Substitutions in a minibinder designed against GrpE

The target is GrpE from the Parcubacteria group, a member of the family of nucleotide exchange factors that serve the chaperone DnaK. The site considered here is a mostly helical surface with a short intervening loop.

Target sequence: MLHSSEIHSISKASEYLSGWQRAQADLDNYRRRVHQEQHQQNAQVKRRLIYDLMPLIDNFRAITIHLPADLKDNVWAQGVLHVARQLEQLLHQYEVVPINESGQPFNPILHEAVATVKDDAVSSGSVVEVMQTGYRIGDQVIRPAKVKVAK

Starting binder sequence: NNDEIKELIPFLTTVLILIATVLPFLEPIKDDSDGDDSDEIEELIEELKKIIRKLQRRLPIFLRMI

In silico complex, binder last:
């Protein structure tokens, strides 16, 4: 049996329940936002670390590509090449991907054009040659590749 | 959550080990090389040493972030 004071008490309980449910939703939204902000901050730290390693990565890549032919049979030079391959595997393990393909259309997100050249073998606006390898993690570019683009 | 940052410590450690591993290989190549090639290899050795020092300064900062 309900009379006026019991109806007010039930109405107050309903108000408290609705307020509690809104507070739970607000807390869930805050938790999600904090988690997202932490993840973005961690991603920025990783990108900065890899960017600071670019001189190292460039040096090892240059060794792999430009080792003089008379050193290719040298036991010590083969040791250096082995380390260079291990570094490439380490970068791949941590999802660091090179931007070093040619023949595709120039993309200002991935590429920095440092020259334009005539090249009848490549479509106008396509990457002819990669002058400096770029790197990305997922869709985040650490450093764009420096490229020559076809006229 | 610093667990994602903690995973970068093995990455940095491995990079430092790789550089430390390659440096002993470069010295004999430098010693056996002709003058201009020897100078280029010595410049590479010095650049790698600079990178080691840079990474060693950064490592304590990452440890504090954990």
């Amino acid at each position: 049996m309900l009379h006026s004071s019991e109806i007010h008490s039930i109405s107050k309980a309903s108000e408290y329940l609705s307020g509690w449910q809104r507070a739970q939703a607000d807390l869930d939204n805050y938790r999600r936002r904090v988690h997202q902000e932490q993840h973005q901050q961690n991603a920025q730290v990783k990108r900065r670390l890899i960017y600071d390693l670019m001189p190292l990565i460039d040096n090892f890549r240059a060794i792999t590509i430009h080792l003089p032919a008379d050193l290719k049979d040298n036991v010590w030079a083969q040791g250096v090449l082995h380390v260079a391959r291990q570094l490439e595997q380490l970068l791949h393990q941590y999802e660091v991907v090179p931007i070093n393909e040619s023949g595709q259309p120039f993309n200002p997100i991935l590429h920095e054009a440092v020259a334009t050249v005539k090249d009848d073998a490549v479509s106008s606006g396509s990457v002819v040659e990669v002058m400096q390898t770029g790197y990305r993690i997922g869709d985040q570019v650490i450093r764009p590749a420096k490229v020559k683009v076809a006229k | 959550n610093n667990d994602e940052i903690k995973e970068l410590i093995p990455f940095l450690t491995t990079v430092l080990i790789l550089i430390a591993t390659v440096l002993p290989f470069l010295e004999p190549i430098k010693d056996d090389s002709d003058g201009d090639d020897s100078d280029e290899i010595e410049e590479l050795i010095e650049e790698l040493k600079k990178i080691i020092r840079k990474l060693q300064r950064r490592l304590p900062i990452f440890l504090r972030m954990i």

The 66-residue binder has two helices and at first cannot be placed on the target with confidence. Each candidate is made from, and compared with, the best design so far, called the working design. All structures and outcomes are computed, not measured.

R58K is expected to leave binding about as it is. The substitution keeps a positive charge in the binder's second helix. Neither version has a reliable position on the target, so no contacts can be compared, and the starting sequence remains the working design.

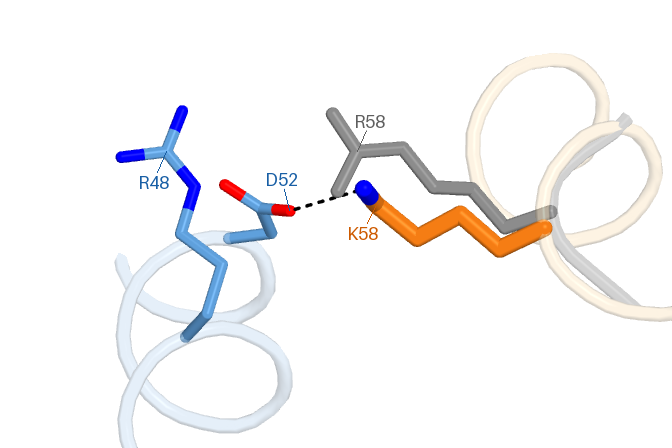
Binder substitution R58K near target R48 and D52, with the old side chain gray, the new one orange and target residues blue. Throughout, dashed lines are the polar contacts of just the one model drawn; the text counts only contacts that most of the models share.

E4M+I19V+F62M appears, in the prediction, to impair binding. It removes a charge and shortens a branched side chain in the first helix, and replaces an aromatic ring in the second. Placement stays uncertain, no single substitution can be blamed, and the candidate is dropped.

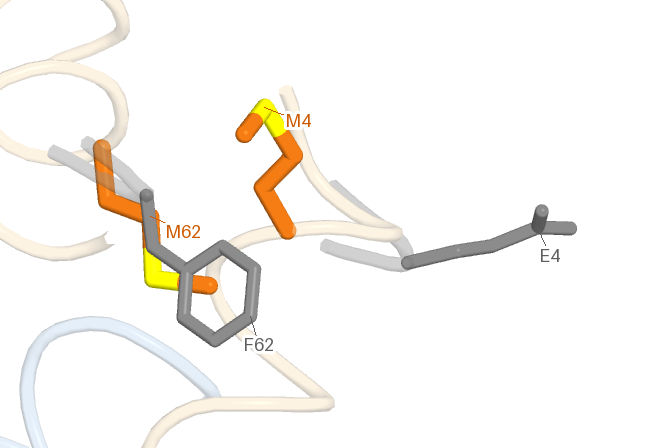
E4M and F62M, with the old binder laid onto the new pose and no target residue close enough to draw.

Our model suggests that L18D+I29L+F62V hinders recognition of the target. The first helix gains a charge in place of a leucine and exchanges isoleucine for its isomer, while the second loses a ring. Reduced hydrophobic surface is a possible cause, but there is no dependable complex to confirm it. None is kept.

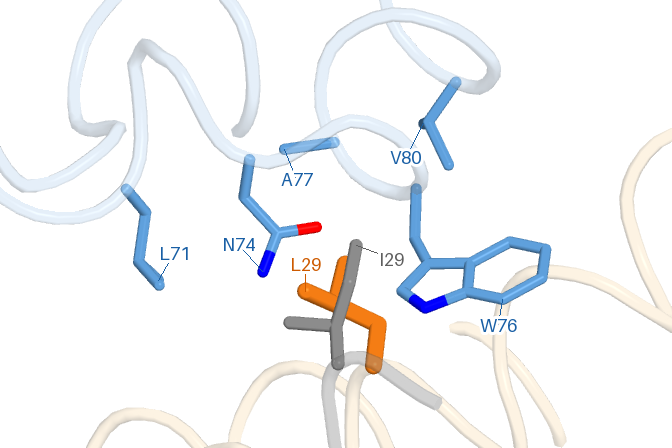
I29L beside target L71, N74, W76, A77 and V80.

The F11M variant is predicted to bind the target less well. A flexible chain replaces a rigid ring in the first helix. With the binder's position still unresolved, contacts offer no explanation, and phenylalanine stays.

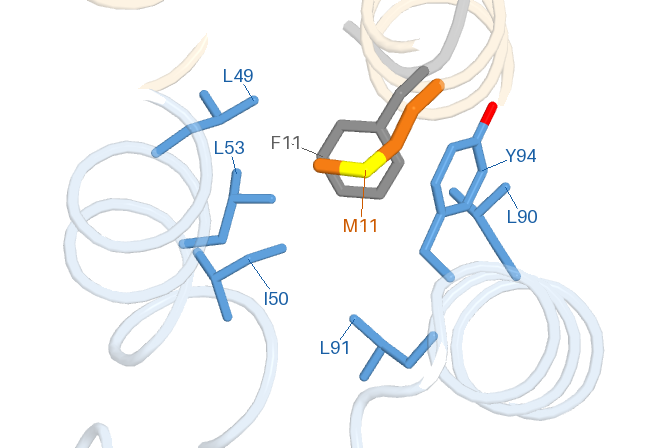
F11M among target L49, I50, L53, L90, L91 and Y94.

For E7S, the computed effect on binding is roughly neutral. Exchanging this first-helix acid for a small polar residue leaves the placement as uncertain as before, and the working design is unchanged.

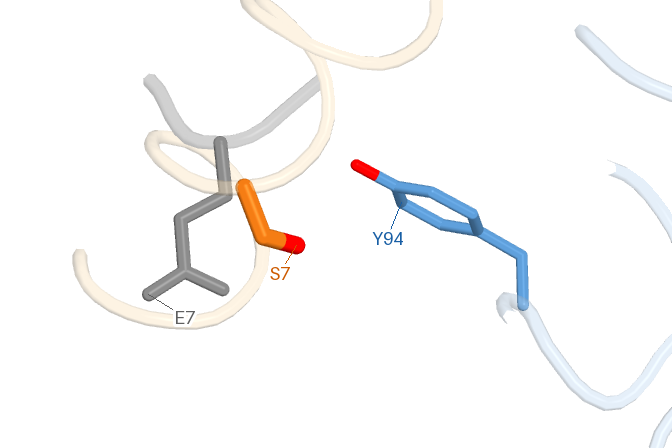
E7S next to target Y94.

E4K is expected to weaken binding. It reverses a charge near the start of the first helix, where acidic residues generally suit the helix dipole. No trustworthy contacts are available to explain the loss, and the glutamate is retained.

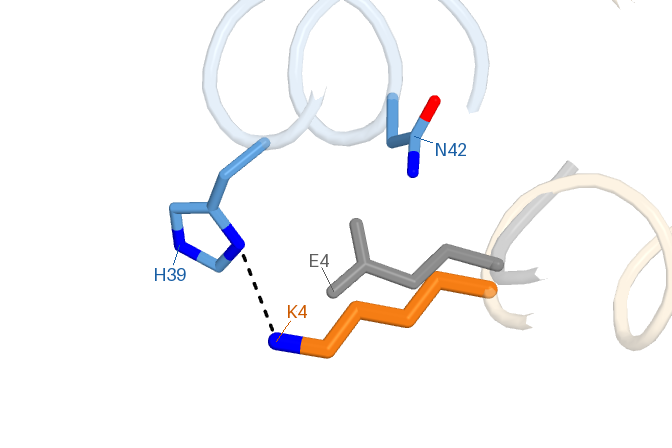
E4K near target H39 and N42.

T14I+L18I+V22A appears to impair binding in the model. These substitutions alter the shape of one face of the first helix over successive turns. The binder still has no settled position, their separate effects are unknown, and all are discarded.

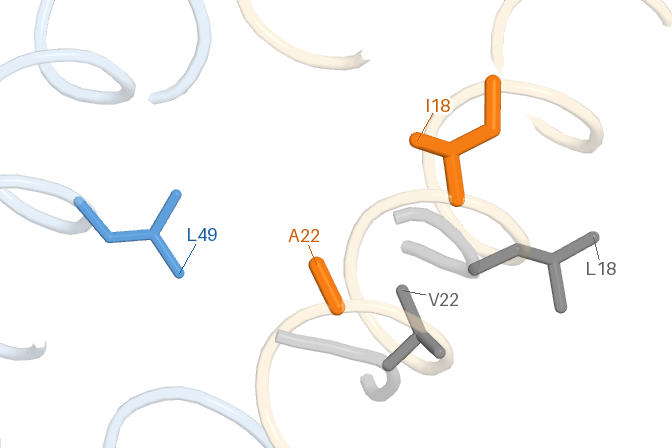
L18I and V22A with target L49, the old binder laid onto the new pose.

Our model suggests that D37R greatly enhances recognition of the target. The binder now has a confident placement, in which R37 of its second helix forms a salt bridge with target D70 and lies against target L71. Aspartate would plausibly be repelled by D70, whereas arginine offers the opposite charge and a long aliphatic stem to cover the leucine. This candidate becomes the working design.

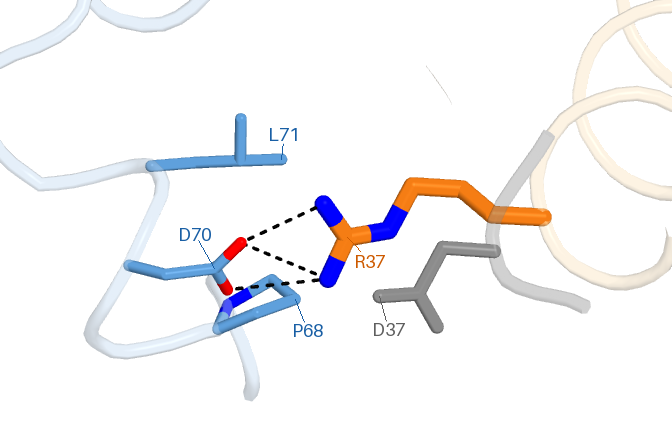
D37R with target P68, D70 and L71.

The I51D variant is predicted to bind far more weakly. Binder I51, in the second helix, rests against target L56. Aspartate keeps that contact and adds a hydrogen bond to target N59, but probably pays heavily for putting a charge against a hydrophobic surface. The interface also shifts: binder L26 and L44 reach target I63, while binder F11 loses target L49 and Y94, and binder T21 loses target V83. Isoleucine is kept.

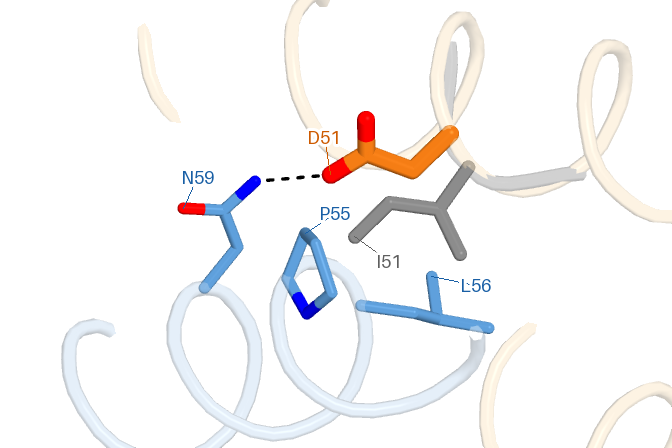
I51D near target P55, L56 and N59, with the old binder laid onto the new pose.

For I5A+L8V+F62V, the computed effect on binding is strongly unfavorable. All three side chains shrink at the end of the binder where its termini meet. Binder position 5 gives up target N42 and V45, position 8 still meets target K46, and position 62 loses target L49 and only grazes V45. Binder M65 moves against V45, but the combined loss of bulk probably leaves this patch poorly covered. The set is rejected.

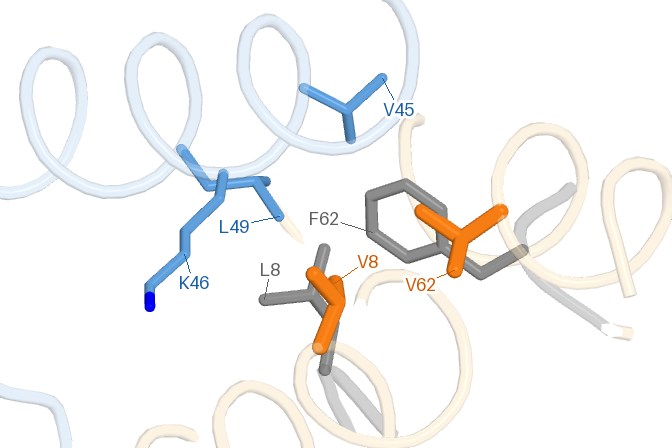
L8V and F62V facing target V45, K46 and L49.

P28G+L48F+R58K is expected to improve binding. In the second helix, binder L48 only brushes target L56 and F60, whereas F48 sits against both and reaches target N59. Binder K58 keeps the salt bridge to target D52, though not arginine's additional packing, and G28 in the first helix largely gives up proline's contact with target W76. Elsewhere, binder D32 gains a hydrogen bond to target N74 and binder L44 meets target I63. Better filling by the ring is a plausible contributor, but it is not tested alone. All three substitutions enter the working design.

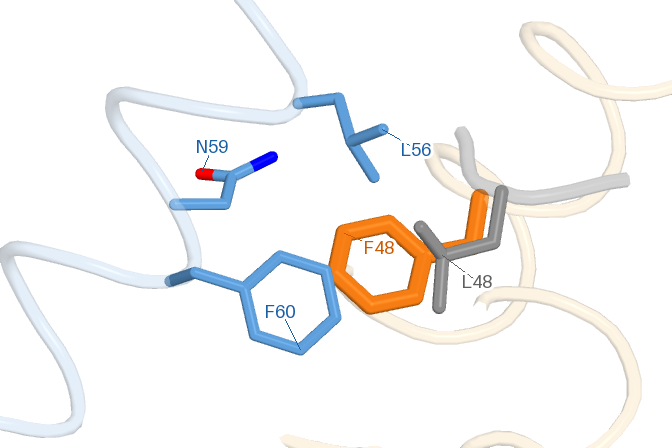
L48F against target L56, N59 and F60.

N1S+E4R+F25I appears to impair predicted binding severely. At the binder's N-terminus, S1 gains backbone hydrogen bonds to target Q38 and N42, but R4 loses the glutamate's hydrogen bonds to target H39 and N42. Binder I25 still touches target W76, G79 and V80 but falls short of V83, and neighboring binder V22, L26 and I29 also lose hydrophobic contacts. Either the charge reversal or the missing ring could matter, and the candidate is set aside.

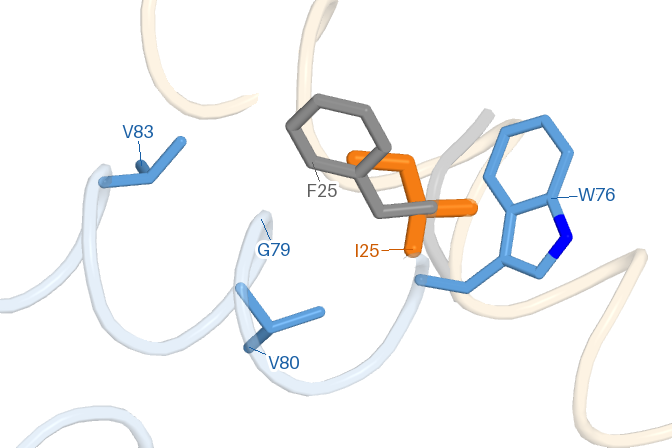
F25I beside target W76, G79, V80 and V83.

Our model suggests that L8R strongly hinders recognition of the target. Binder L8 lies along target K46, whereas arginine turns to target V45 and L49. Binder I5 and F62 lose contacts in the same patch. The new positive charge likely avoids the lysine and crowds out hydrophobic neighbors, so leucine stays.

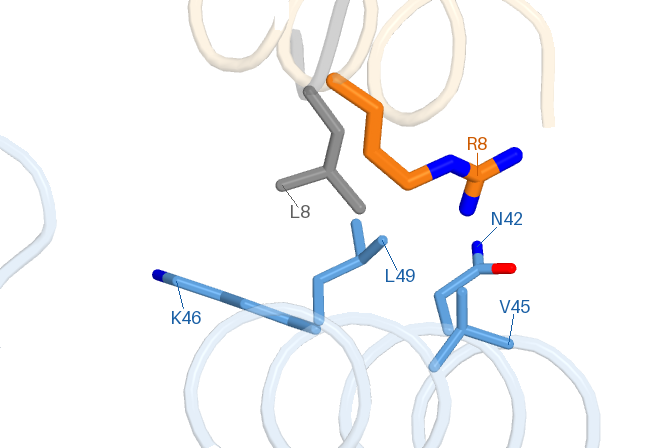
L8R among target N42, V45, K46 and L49.

The E7D+F11I+F48Y variant is predicted to bind much less well, and it can no longer be placed confidently. In the working design, binder F11 nestles among target L49, I50, L53, L90, L91 and Y94, and both it and binder E7 make backbone hydrogen bonds with Y94. Isoleucine may underfill that pocket, and tyrosine at binder position 48 may bring an unwelcome hydroxyl to target L56 and F60. The causes cannot be separated, and nothing is carried forward.

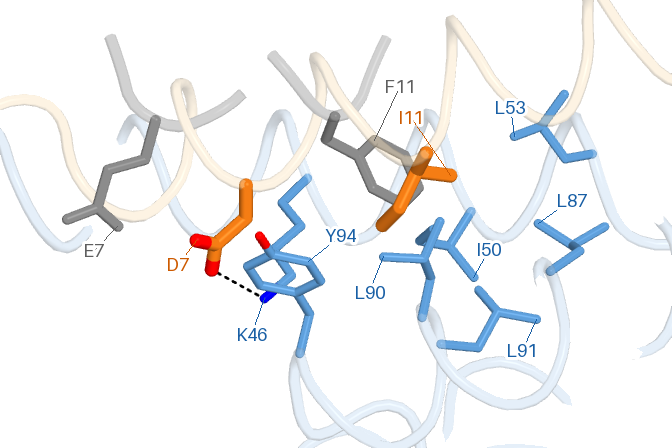
F11I and E7D with target K46, I50, L53, L87, L90, L91 and Y94.

For L26V, the computed effect on binding is strongly unfavorable. Binder L26, late in the first helix, rests on target V80, which the shorter valine scarcely reaches. Binder R37 and L44 also lose target P68 and I63, respectively, although binder L12 gains target L49. Leucine's length probably helps seat this end of both helices, and it is retained.

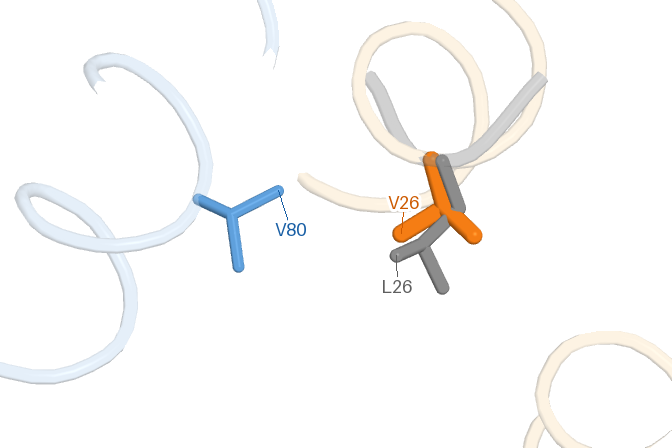
L26V opposite target V80.

E4D+L8F+L44M is expected to weaken binding. Binder D4 trades the hydrogen bonds to target H39 and N42 for a salt bridge with target K46. Binder F8 keeps K46 and extends to target L49, I50, Y94 and I137, while binder M44 meets target N59 and I63 just as leucine does. The broader contacts do not account for the decline, and the working design stands.

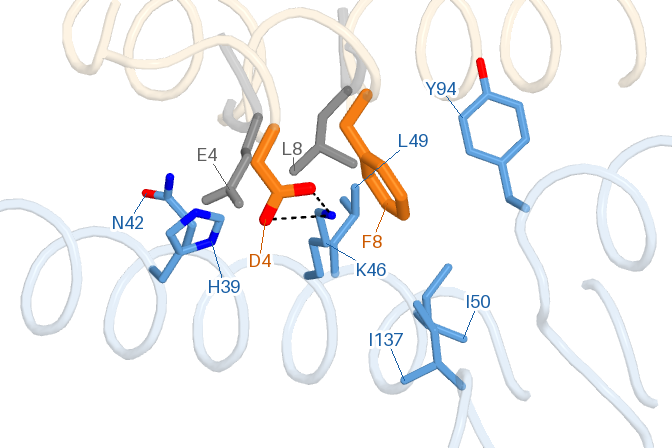
L8F and E4D with target H39, N42, K46, L49, I50, Y94 and I137.

I29L appears to have little effect on modelled binding. Either isomer, at the end of the binder's first helix, contacts target L71, W76 and A77. Binder D32 gains packing with W76 while binder F25 loses target V80. The position seems to accept either branching pattern, and isoleucine remains.

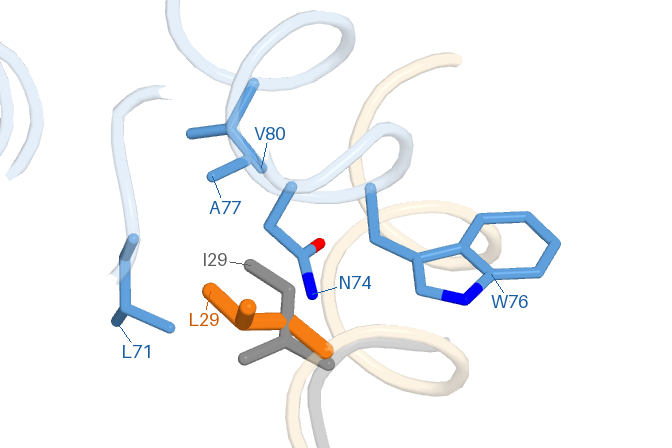
I29L with target L71, N74, W76, A77 and V80.

Our model suggests that F11H strongly hinders recognition of the target. Histidine still contacts target L90 and Y94 and hydrogen-bonds to the latter, but loses target L49, I50, L53 and L91. Binder E7, T14 and L18 lose contacts with the target as well. Together with the methionine result, this implies that the pocket prefers a large, nonpolar ring. Phenylalanine is kept.

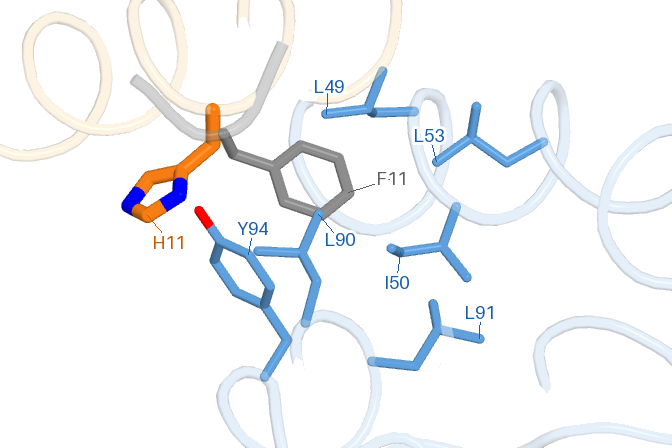
F11H among target L49, I50, L53, L90, L91 and Y94.

The K54H variant is predicted to bind about equally well. Binder K54, in the second helix, has no persistent partner on the target, whereas histidine touches target D52 and hydrogen-bonds to it. An exposed hydrogen bond may gain little over one made with water, and the substitution is not adopted.

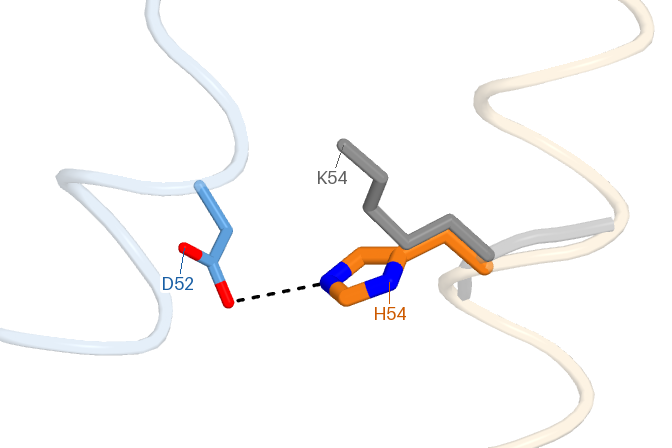
K54H next to target D52.

The best design overall carries P28G+D37R+L48F+R58K. It is predicted to bind far better than the starting sequence and has a confidently modelled interface.

Final binder sequence: NNDEIKELIPFLTTVLILIATVLPFLEGIKDDSDGDRSDEIEELIEEFKKIIRKLQRKLPIFLRMI

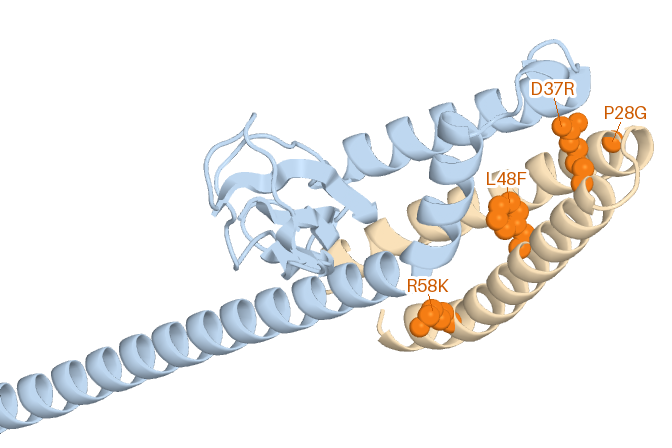
The final complex, with the target pale blue, the binder pale orange and side chains that differ from the start as orange spheres.

The predictions favor a long hydrophobic face with polar contacts at its edges. On the binder's first helix, they favor phenylalanine at position 11 for the pocket between target L53 and L90, leucine at 8 along target K46, and leucine at 26 to reach target V80. Binder L18, V22 and F25 cover the surface around target V83, and either isoleucine or leucine suits position 29 beside target W76. On the second helix, the clearest preference is arginine at 37, opposite target D70. Nonpolar I51 against target L56 is also favored, as is F48 beside target F60, though the latter only as part of a combination. Binder F62 covers target V45 and L49, while E4 hydrogen-bonds to target H39 and N42 and K58 pairs with target D52.

The predictions argue against an acid facing target D70, a positive charge at binder position 4 or 8, polar replacements at 11 or 51, and shorter side chains where the hydrophobic face must reach the target. An added hydrogen bond is not expected to compensate for lost nonpolar packing.